Q: A phenylalanine, just past two prolines and an arginine, stands out in this site on an antibiotic biosynthesis monooxygenase from Micromonosporaceae. The binder is an antibody Fv.

Target sequence: MAFIQIIEYQTDQPDAVQALADQMRSESEASGTAPRFTTLVRGKDRDKANSYVTIVEFPTYADAEASNDDPQVQAFAAAMQNLATAPPRFLNLDVIDRYPA

Starting Fv: VH: EVQLVESGPALVKPTQTLTLTCSFSGFSLSSGVVAASWIRQPPGKALEWLALIQILPDNDYITYSSSLKTRLTISKDTSKSQVVLTMTNMDPVDTATYYCARTKFKLGNGSYFFDLWGRGTLVTVSS VL: QPVLTQPPSASGTPGQRVTISCSGSSSNIGYYGVSWYQQVPGTAPKLLIYGNDKRLSGVPDRFSGSKSATSASLAISGLQSEDEADYYCAALDDSLGGGIVFGGGTKLTVL

Co-folded model of the target and the binder:
């Protein structure tokens, strides 16, 4: 069963967050390892200042747990601690429907 | 093989500053991402988290209990594999057993947890 | 300020199932995972459960954790006399500058 994690975060340093995200993607591509997620989307909230959302989908909940244990993912999360102005909020969803399929 | 040991004074007078040291044995603070917390427990009462330090390559991440933050300073001494807590203006109500604990974070649901605790050190604040 | 609320005591007889609740809010348990600790009197606390439902290696499988909305629960099945201890929940709370909060503790008595 597919699994989605939604991460709500706030930052006044969005370019630094983008740089971290770019670095992580570049290191993954250089190593040749496929990401565990099937989709990752990052958006800026149009109505709330300095507010952003990451939506990441995994093939299964187990894939999300394994991704969370990857040292590279943990290092990204640790670096985000100093860039976020408040603790991120997490929503964890089992996918019950998708359109288009 | 990894152990945490608290050290500091057993007795402190009111208004004095308390300094507690947490020593990590079998592990170096410079070997990666490491986090530690201080937690206290007054006799017969509940656990109270005081402070956390997460050691990072650039800047360490530090958080304090909001009610006590003006009295607390947490720092590291990586050359000694130590984390230090300073608490100013001690009062008899601060009498408690003080623990240091290795702190981990479960990414994905934002769960901080304390998977290894020291034995604790009792600090009595009395004239 | 309300933080995590636990019943001050709980009891059961050997072999029974006991649950200990931990009531929070959308500022803590609603968005953040819960950990559970056991403290035998005179000793340091020990981690049982983290991330709502993950047992630390070496913790018997008769200990289980769950979360629903803004509340969490620790269940102990097959209660044994050595389970007599104080139990604490903990979680991150984002309304207090991002600190960690403990519940008030539950003294479990095994009759």
């Amino acid at each position: 069963m597919a699994f989605i994690q939604i991460i709500e975060y706030q930052t006044d340093q969005p370019d630094a967050v983008q740089a971290l995200a770019d670095q992580m993607r570049s290191e993954s591509e250089a190593s040749g390892t496929a990401p565990r997620f099937t989709t990752l989307v990052r958006g800026k909230d149009r109505d709330k200042a300095n507010s952003y959302v990451t939506i990441v989908e995994f093939p299964t909940y187990a894939d999300a747990e394994a991704s969370n244990d990857d040292p590279q993912v943990q290092a990204f999360a640790a670096a985000m601690q100093n860039l976020a102005t408040a603790p991120p909020r997490f929503l964890n969803l089992d996918v019950i429907d998708r359109y288009p399929a | 093989e990894v152990q945490l040991v608290e050290s500091g004074p057993a007795l402190v007078k009111p208004t004095q500053t308390l300094t507690l040291t947490c020593s990590f044995s079998g592990f170096s603070l410079s070997s990666g991402v490491v986090a530690a917390s201080w937690i206290r427990q007054p006799p017969g009462k509940a656990l109270e988290w005081l402070a956390l330090i997460q050691i990072l390559p650039d800047n360490d991440y530090i958080t304090y209990s909001s009610s006590l933050k003006t009295r607390l300073t947490i720092s590291k001494d990586t050359s000694k594999s130590q984390v230090v807590l300073t608490m100013t203006n001690m009062d008899p109500v601060d009498t408690a057993t003080y623990y240091c604990a290795r702190t981990k974070f479960k990414l994905g649901n934002g769960s901080y947890f304390f998977d290894l605790w020291g034995r604790g050190t009792l600090v009595t604040v009395s004239s | 300020q309300p933080v995590l609320t636990q019943p001050p005591s709980a009891s059961g007889t050997p072999g029974q199932r006991v649950t200990i609740s931990c009531s929070g809010s959308s500022s803590n348990i609603g968005y953040y995972g819960v950990s559970w600790y056991q403290q035998v009197p005179g000793t340091a606390p020990k981690l049982l459960i983290y991330g709502n439902d993950k047992r630390l290696s070496g913790v018997p499988d008769r200990f289980s954790g769950s979360k629903s909305a803004t509340s969490a629960s620790l269940a102990i099945s097959g209660l044994q006399s050595e389970d007599e201890a104080d139990y604490y929940c903990a979680a991150l709370d984002d309304s207090l500058g991002g600190g960690i909060v403990f519940g008030g503790g539950t003294k479990l008595t095994v009759l």

Where does the antibody sit?

A: It spans the strand carrying that phenylalanine, F90, and the neighboring helices. Every structure and binding effect here is a computer prediction, not a measurement. Antibody residues are marked HC (heavy chain) or LC (light chain) and numbered sequentially along each chain; unmarked residues are the target's.

Q: The first variant pairs HC L56Q in CDR-H2 with HC G108V in CDR-H3. The leucine rests on A78, and the glycine's backbone hydrogen-bonds to Q5 and N92. What happens?

A: The modelled interface improves, making this the current lead. HC Q56 still rests on A78. HC V108 keeps both bonds, adds a backbone bond to N68, and packs against F3, A64 and N68. Valine may fill space that glycine leaves empty, but neither substitution can be credited alone.

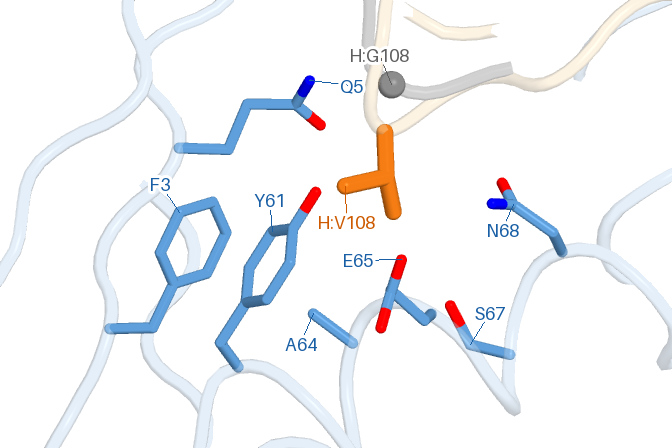
HC G108V near F3, Q5, A64 and N68, with the old side chain gray, the new one orange and target residues blue. In every panel, a dashed line is a polar contact in that particular model; the text counts only contacts that most of the models share.

Q: In this lead, HC K106 of CDR-H3 lies against N68 and forms a salt bridge with D69. What does HC K106Y do?

A: It is predicted to be beneficial and is carried forward. Tyrosine stays against N68 and hydrogen-bonds to E65. HC F105 gains a backbone bond to Q74, although HC V108 loses its packing on F3 and A64. A broad ring with a polar tip may suit this helix surface better than a flexible, charged chain.

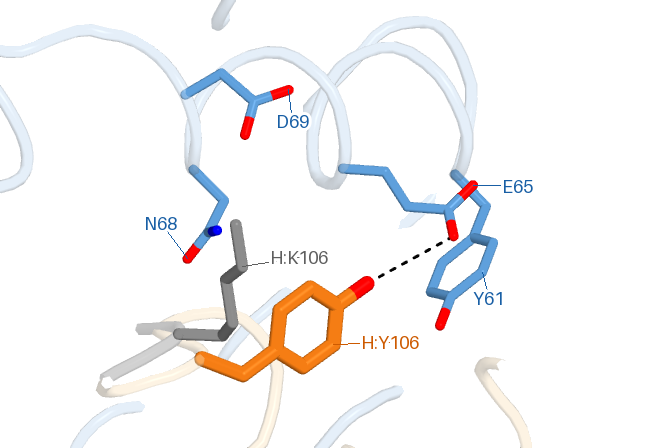
HC K106Y with E65, N68 and D69.

Q: Next door, HC L107 packs on N68, V73, Q74 and A77, with backbone bonds to Q5 and N68. How does HC L107N fare?

A: The prediction is neutral, so leucine stays. Asparagine keeps the backbone bonds and trades the packing for another hydrogen bond to N68. The polar gain may roughly offset the lost nonpolar contact.

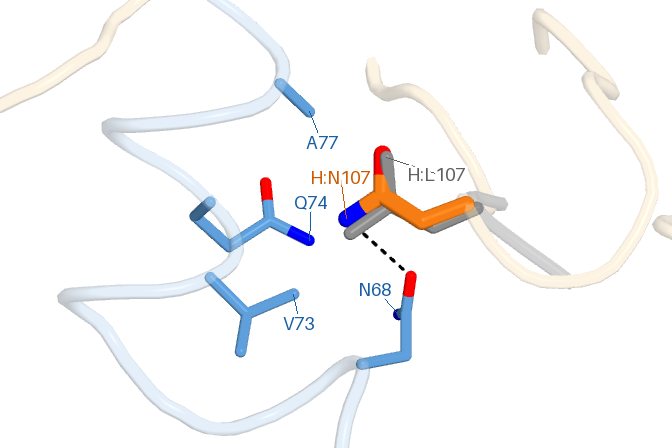
HC L107N among N68, V73, Q74 and A77.

Q: LC S27, in CDR-L1, only grazes R89. What about LC S27H?

A: The modelled interface is essentially unchanged, and the lead stands. Histidine also just brushes R89, so this position is probably too peripheral for the ring to matter.

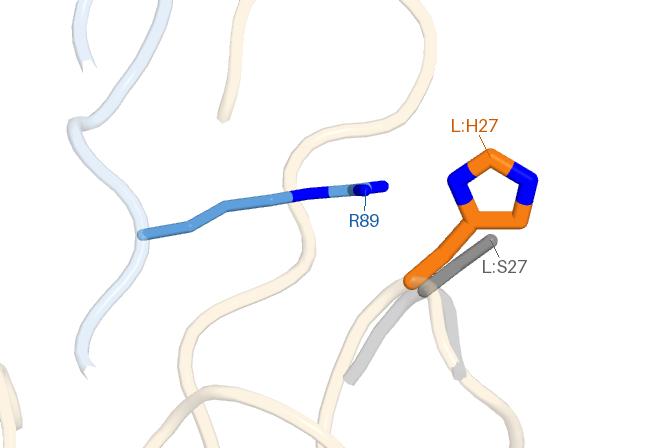
LC S27H beside R89.

Q: HC F105, in CDR-H3, packs against F90 while its backbone bonds to Q74. What follows from HC F105I?

A: This is predicted to be neutral and is not kept. Isoleucine preserves the backbone bond but loses the F90 contact. A bulky hydrophobic side chain may be enough here, even without a ring.

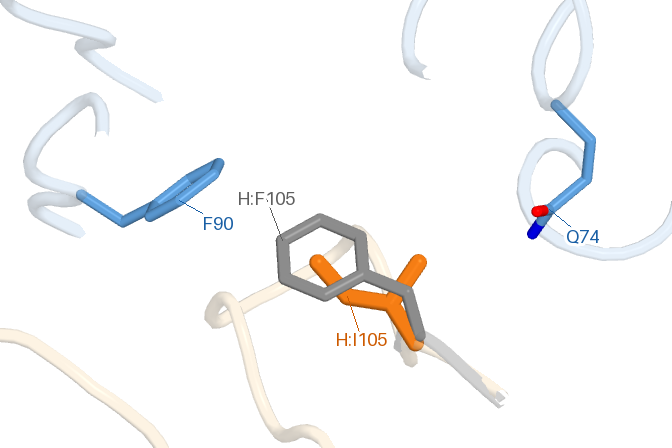
HC F105I with Q74 and F90.

Q: HC V33, in CDR-H1, sits on A78. How does HC V33L compare?

A: It comes out neutral in the prediction, and valine remains. Leucine reaches Q74 as well as A78, but the extra helix contact apparently adds little.

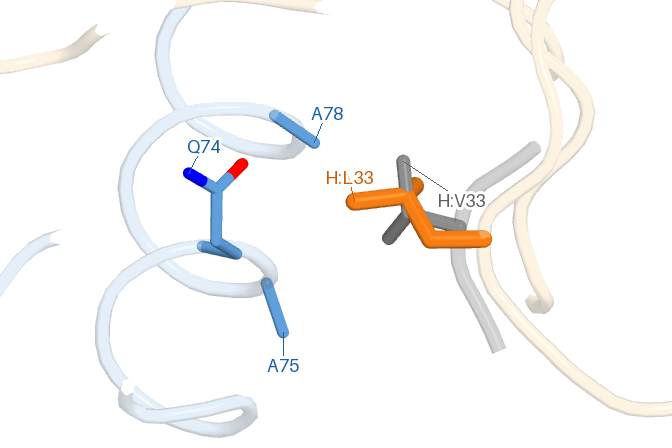
HC V33L near Q74, A75 and A78.

Q: HC G110, in CDR-H3, makes only glancing contact with F90. What is the effect of HC G110R?

A: The modelled interface deteriorates, so glycine stays. Arginine packs on F90 and hydrogen-bonds to N92, but HC F105 loses both its F90 packing and its bond to Q74. The new side chain seems to compete with HC F105 for space.

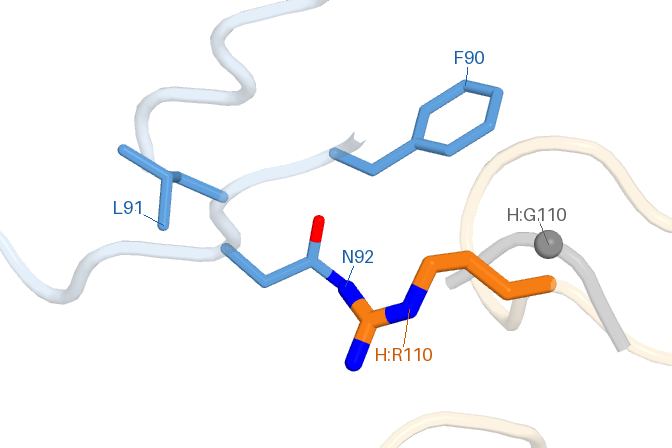
HC G110R beside F90, L91 and N92.

Q: HC Q56 now packs on A78 and hydrogen-bonds to its backbone. And with HC Q56T?

A: The predicted effect is neutral, leaving glutamine in place. Threonine scarcely reaches A78, and HC N59 loses its backbone bond to N82. HC Q54 picks up a bond to the A78 backbone, which may compensate.

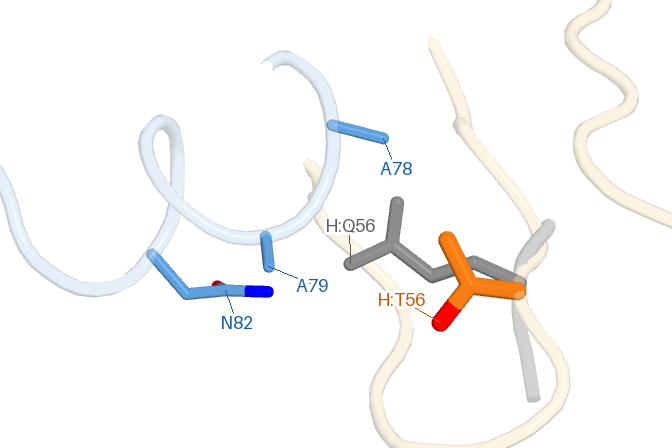
HC Q56T with A78, A79 and N82.

Q: HC Q54, also in CDR-H2, touches A78 and hydrogen-bonds to Q81. What does HC Q54L bring?

A: No real change is predicted, and the lead is retained. Leucine packs on both A78 and Q81, suggesting that nonpolar contact can stand in for the hydrogen bond.

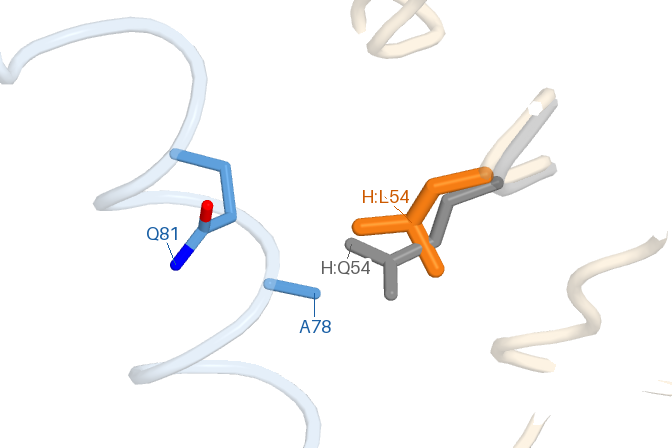
HC Q54L against A78 and Q81.

Q: Back at HC L107, with its two backbone bonds and its packing on N68, V73, Q74 and A77, what about HC L107V?

A: The modelled interface improves, and this variant becomes the current lead. Valine keeps the bonds to Q5 and N68 but packs only on N68 and V73, while HC F105 gains contact with A77. Hydrogen bonds from HC Y106 to E65 and HC Y112 to Q81 disappear, so the contacts alone do not explain the gain. Unlike leucine or asparagine, valine branches close to the backbone, which may steady the loop.

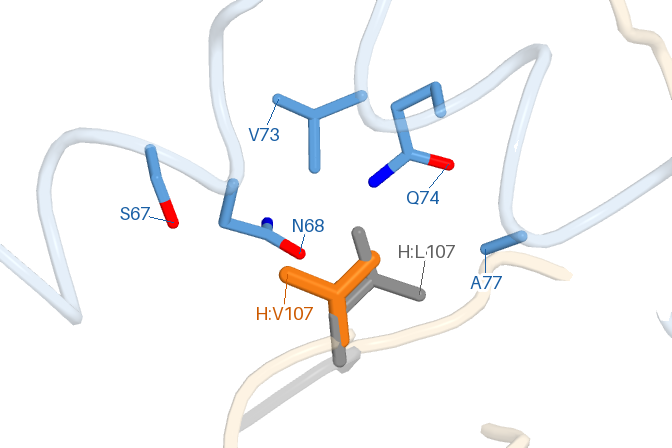
HC L107V among N68, V73, Q74 and A77.

Q: HC G110 still just brushes F90. How does HC G110R behave in this new lead?

A: It is predicted to be strongly deleterious and is dropped. Arginine packs on P88 and F90, while HC F105 again loses F90. The backbone bonds from HC V107 to Q5 and HC D60 to N82 also go, suggesting that crowding here shifts the wider interface.

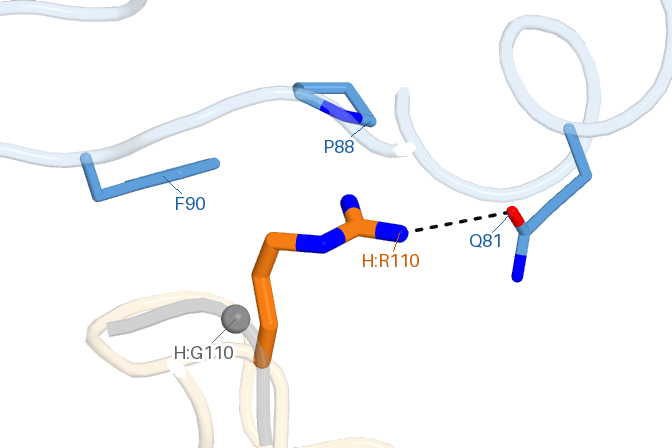
HC G110R with Q81, P88 and F90.

Q: LC K54, in CDR-L2, forms a salt bridge with E65. What happens with LC K54R?

A: The swap is predicted to be neutral, so lysine stays. Arginine keeps the bridge and adds packing on E65; either positive side chain appears to serve.

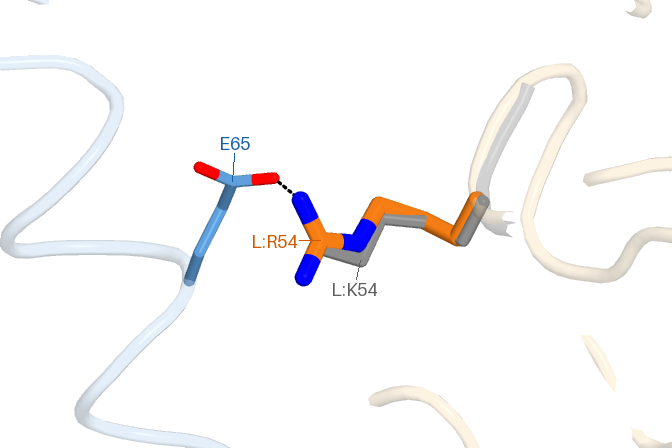
LC K54R beside E65.

Q: Returning to HC V33 and its contact with A78, what of HC V33T?

A: The modelled interface holds about level, and the lead is unchanged. Threonine is only marginally in contact with A78. As with leucine, the result suggests that little depends on the exact packing here.

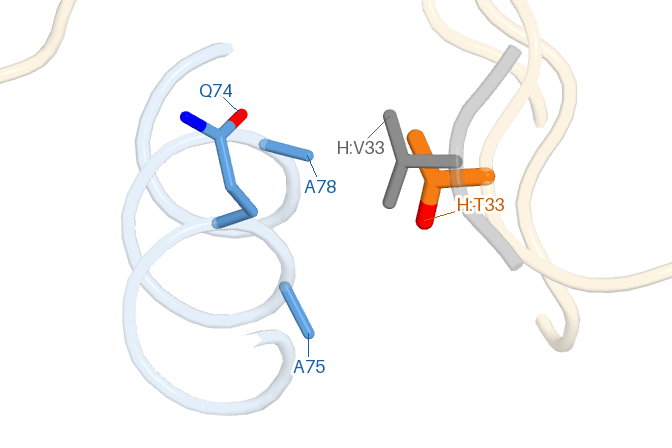
HC V33T near Q74, A75 and A78.

Q: HC F105 now packs on A77 and F90, with its backbone bond to Q74. How does HC F105S do?

A: Serine is predicted to be deleterious and is not adopted. The Q74 bond survives, but both packing contacts vanish, as does a backbone bond between LC Y31 and F90. Since isoleucine was tolerated in an earlier lead, the likely cost is lost hydrophobic bulk.

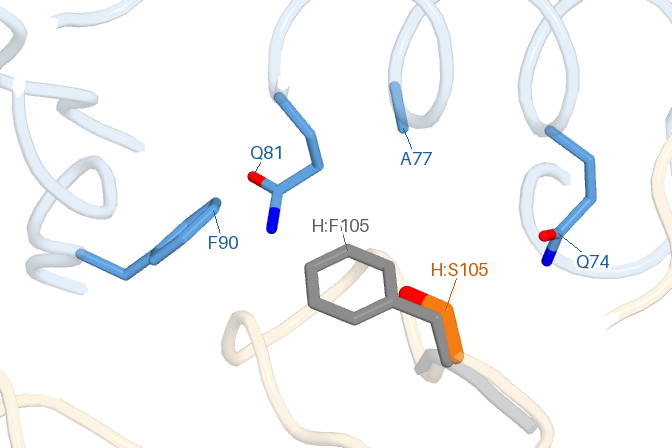
HC F105S with Q74, A77, Q81 and F90.

Q: What does HC G110D do to that glycine's faint contact with F90?

A: The modelled interface deteriorates sharply, and glycine is retained. Aspartate packs on F90, while HC F105 loses that contact and the bonds from HC V107 to Q5 and HC D60 to N82 break. Opposite charges cause the same losses, which points to lack of room, or a backbone shape that needs glycine.

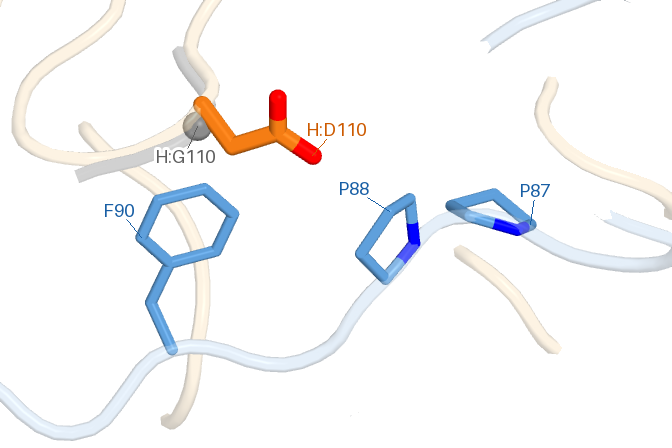
HC G110D near P87, P88 and F90.

Q: Which design is best overall?

A: The one carrying HC L56Q, HC K106Y, HC L107V and HC G108V. Its predicted interface is confidently modelled and far better than the starting one.

Final Fv: VH: EVQLVESGPALVKPTQTLTLTCSFSGFSLSSGVVAASWIRQPPGKALEWLALIQIQPDNDYITYSSSLKTRLTISKDTSKSQVVLTMTNMDPVDTATYYCARTKFYVVNGSYFFDLWGRGTLVTVSS VL: QPVLTQPPSASGTPGQRVTISCSGSSSNIGYYGVSWYQQVPGTAPKLLIYGNDKRLSGVPDRFSGSKSATSASLAISGLQSEDEADYYCAALDDSLGGGIVFGGGTKLTVL

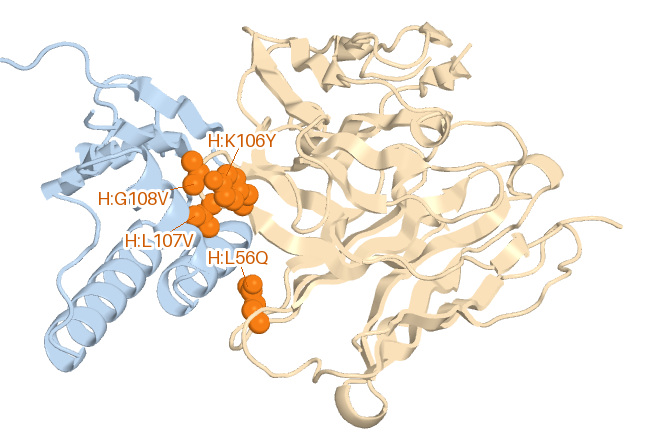
The final complex, with the target pale blue, the binder pale orange and side chains that differ from the start as orange spheres.

Q: What does this target want from a binder?

A: The predictions favor a CDR-H3 whose backbone bonds to Q5, N68, Q74 and N92. They favor a bulky hydrophobic residue at HC 105, near A77 and F90, tyrosine at HC 106 against N68, and compact valine at HC 107 against N68 and V73. Valine at HC 108 also fits, though its benefit is not separated from that of glutamine at HC 56.

Around this core, CDR-H2 meets A78, Q81 and N82. LC Y31 and LC Y32 cover the stretch from P87 to L91, LC L92 rests on P87, and LC D94 pairs with R89, although no variant tests these light-chain residues. Either lysine or arginine at LC 54 matches E65. HC 33, HC 54, HC 56 and LC 27 tolerate the alternatives tried without predicted gain.

The predictions argue against a small polar residue at HC 105 and, most strongly, against replacing glycine at HC 110, where both arginine and aspartate reach F90 at the expense of the surrounding contacts.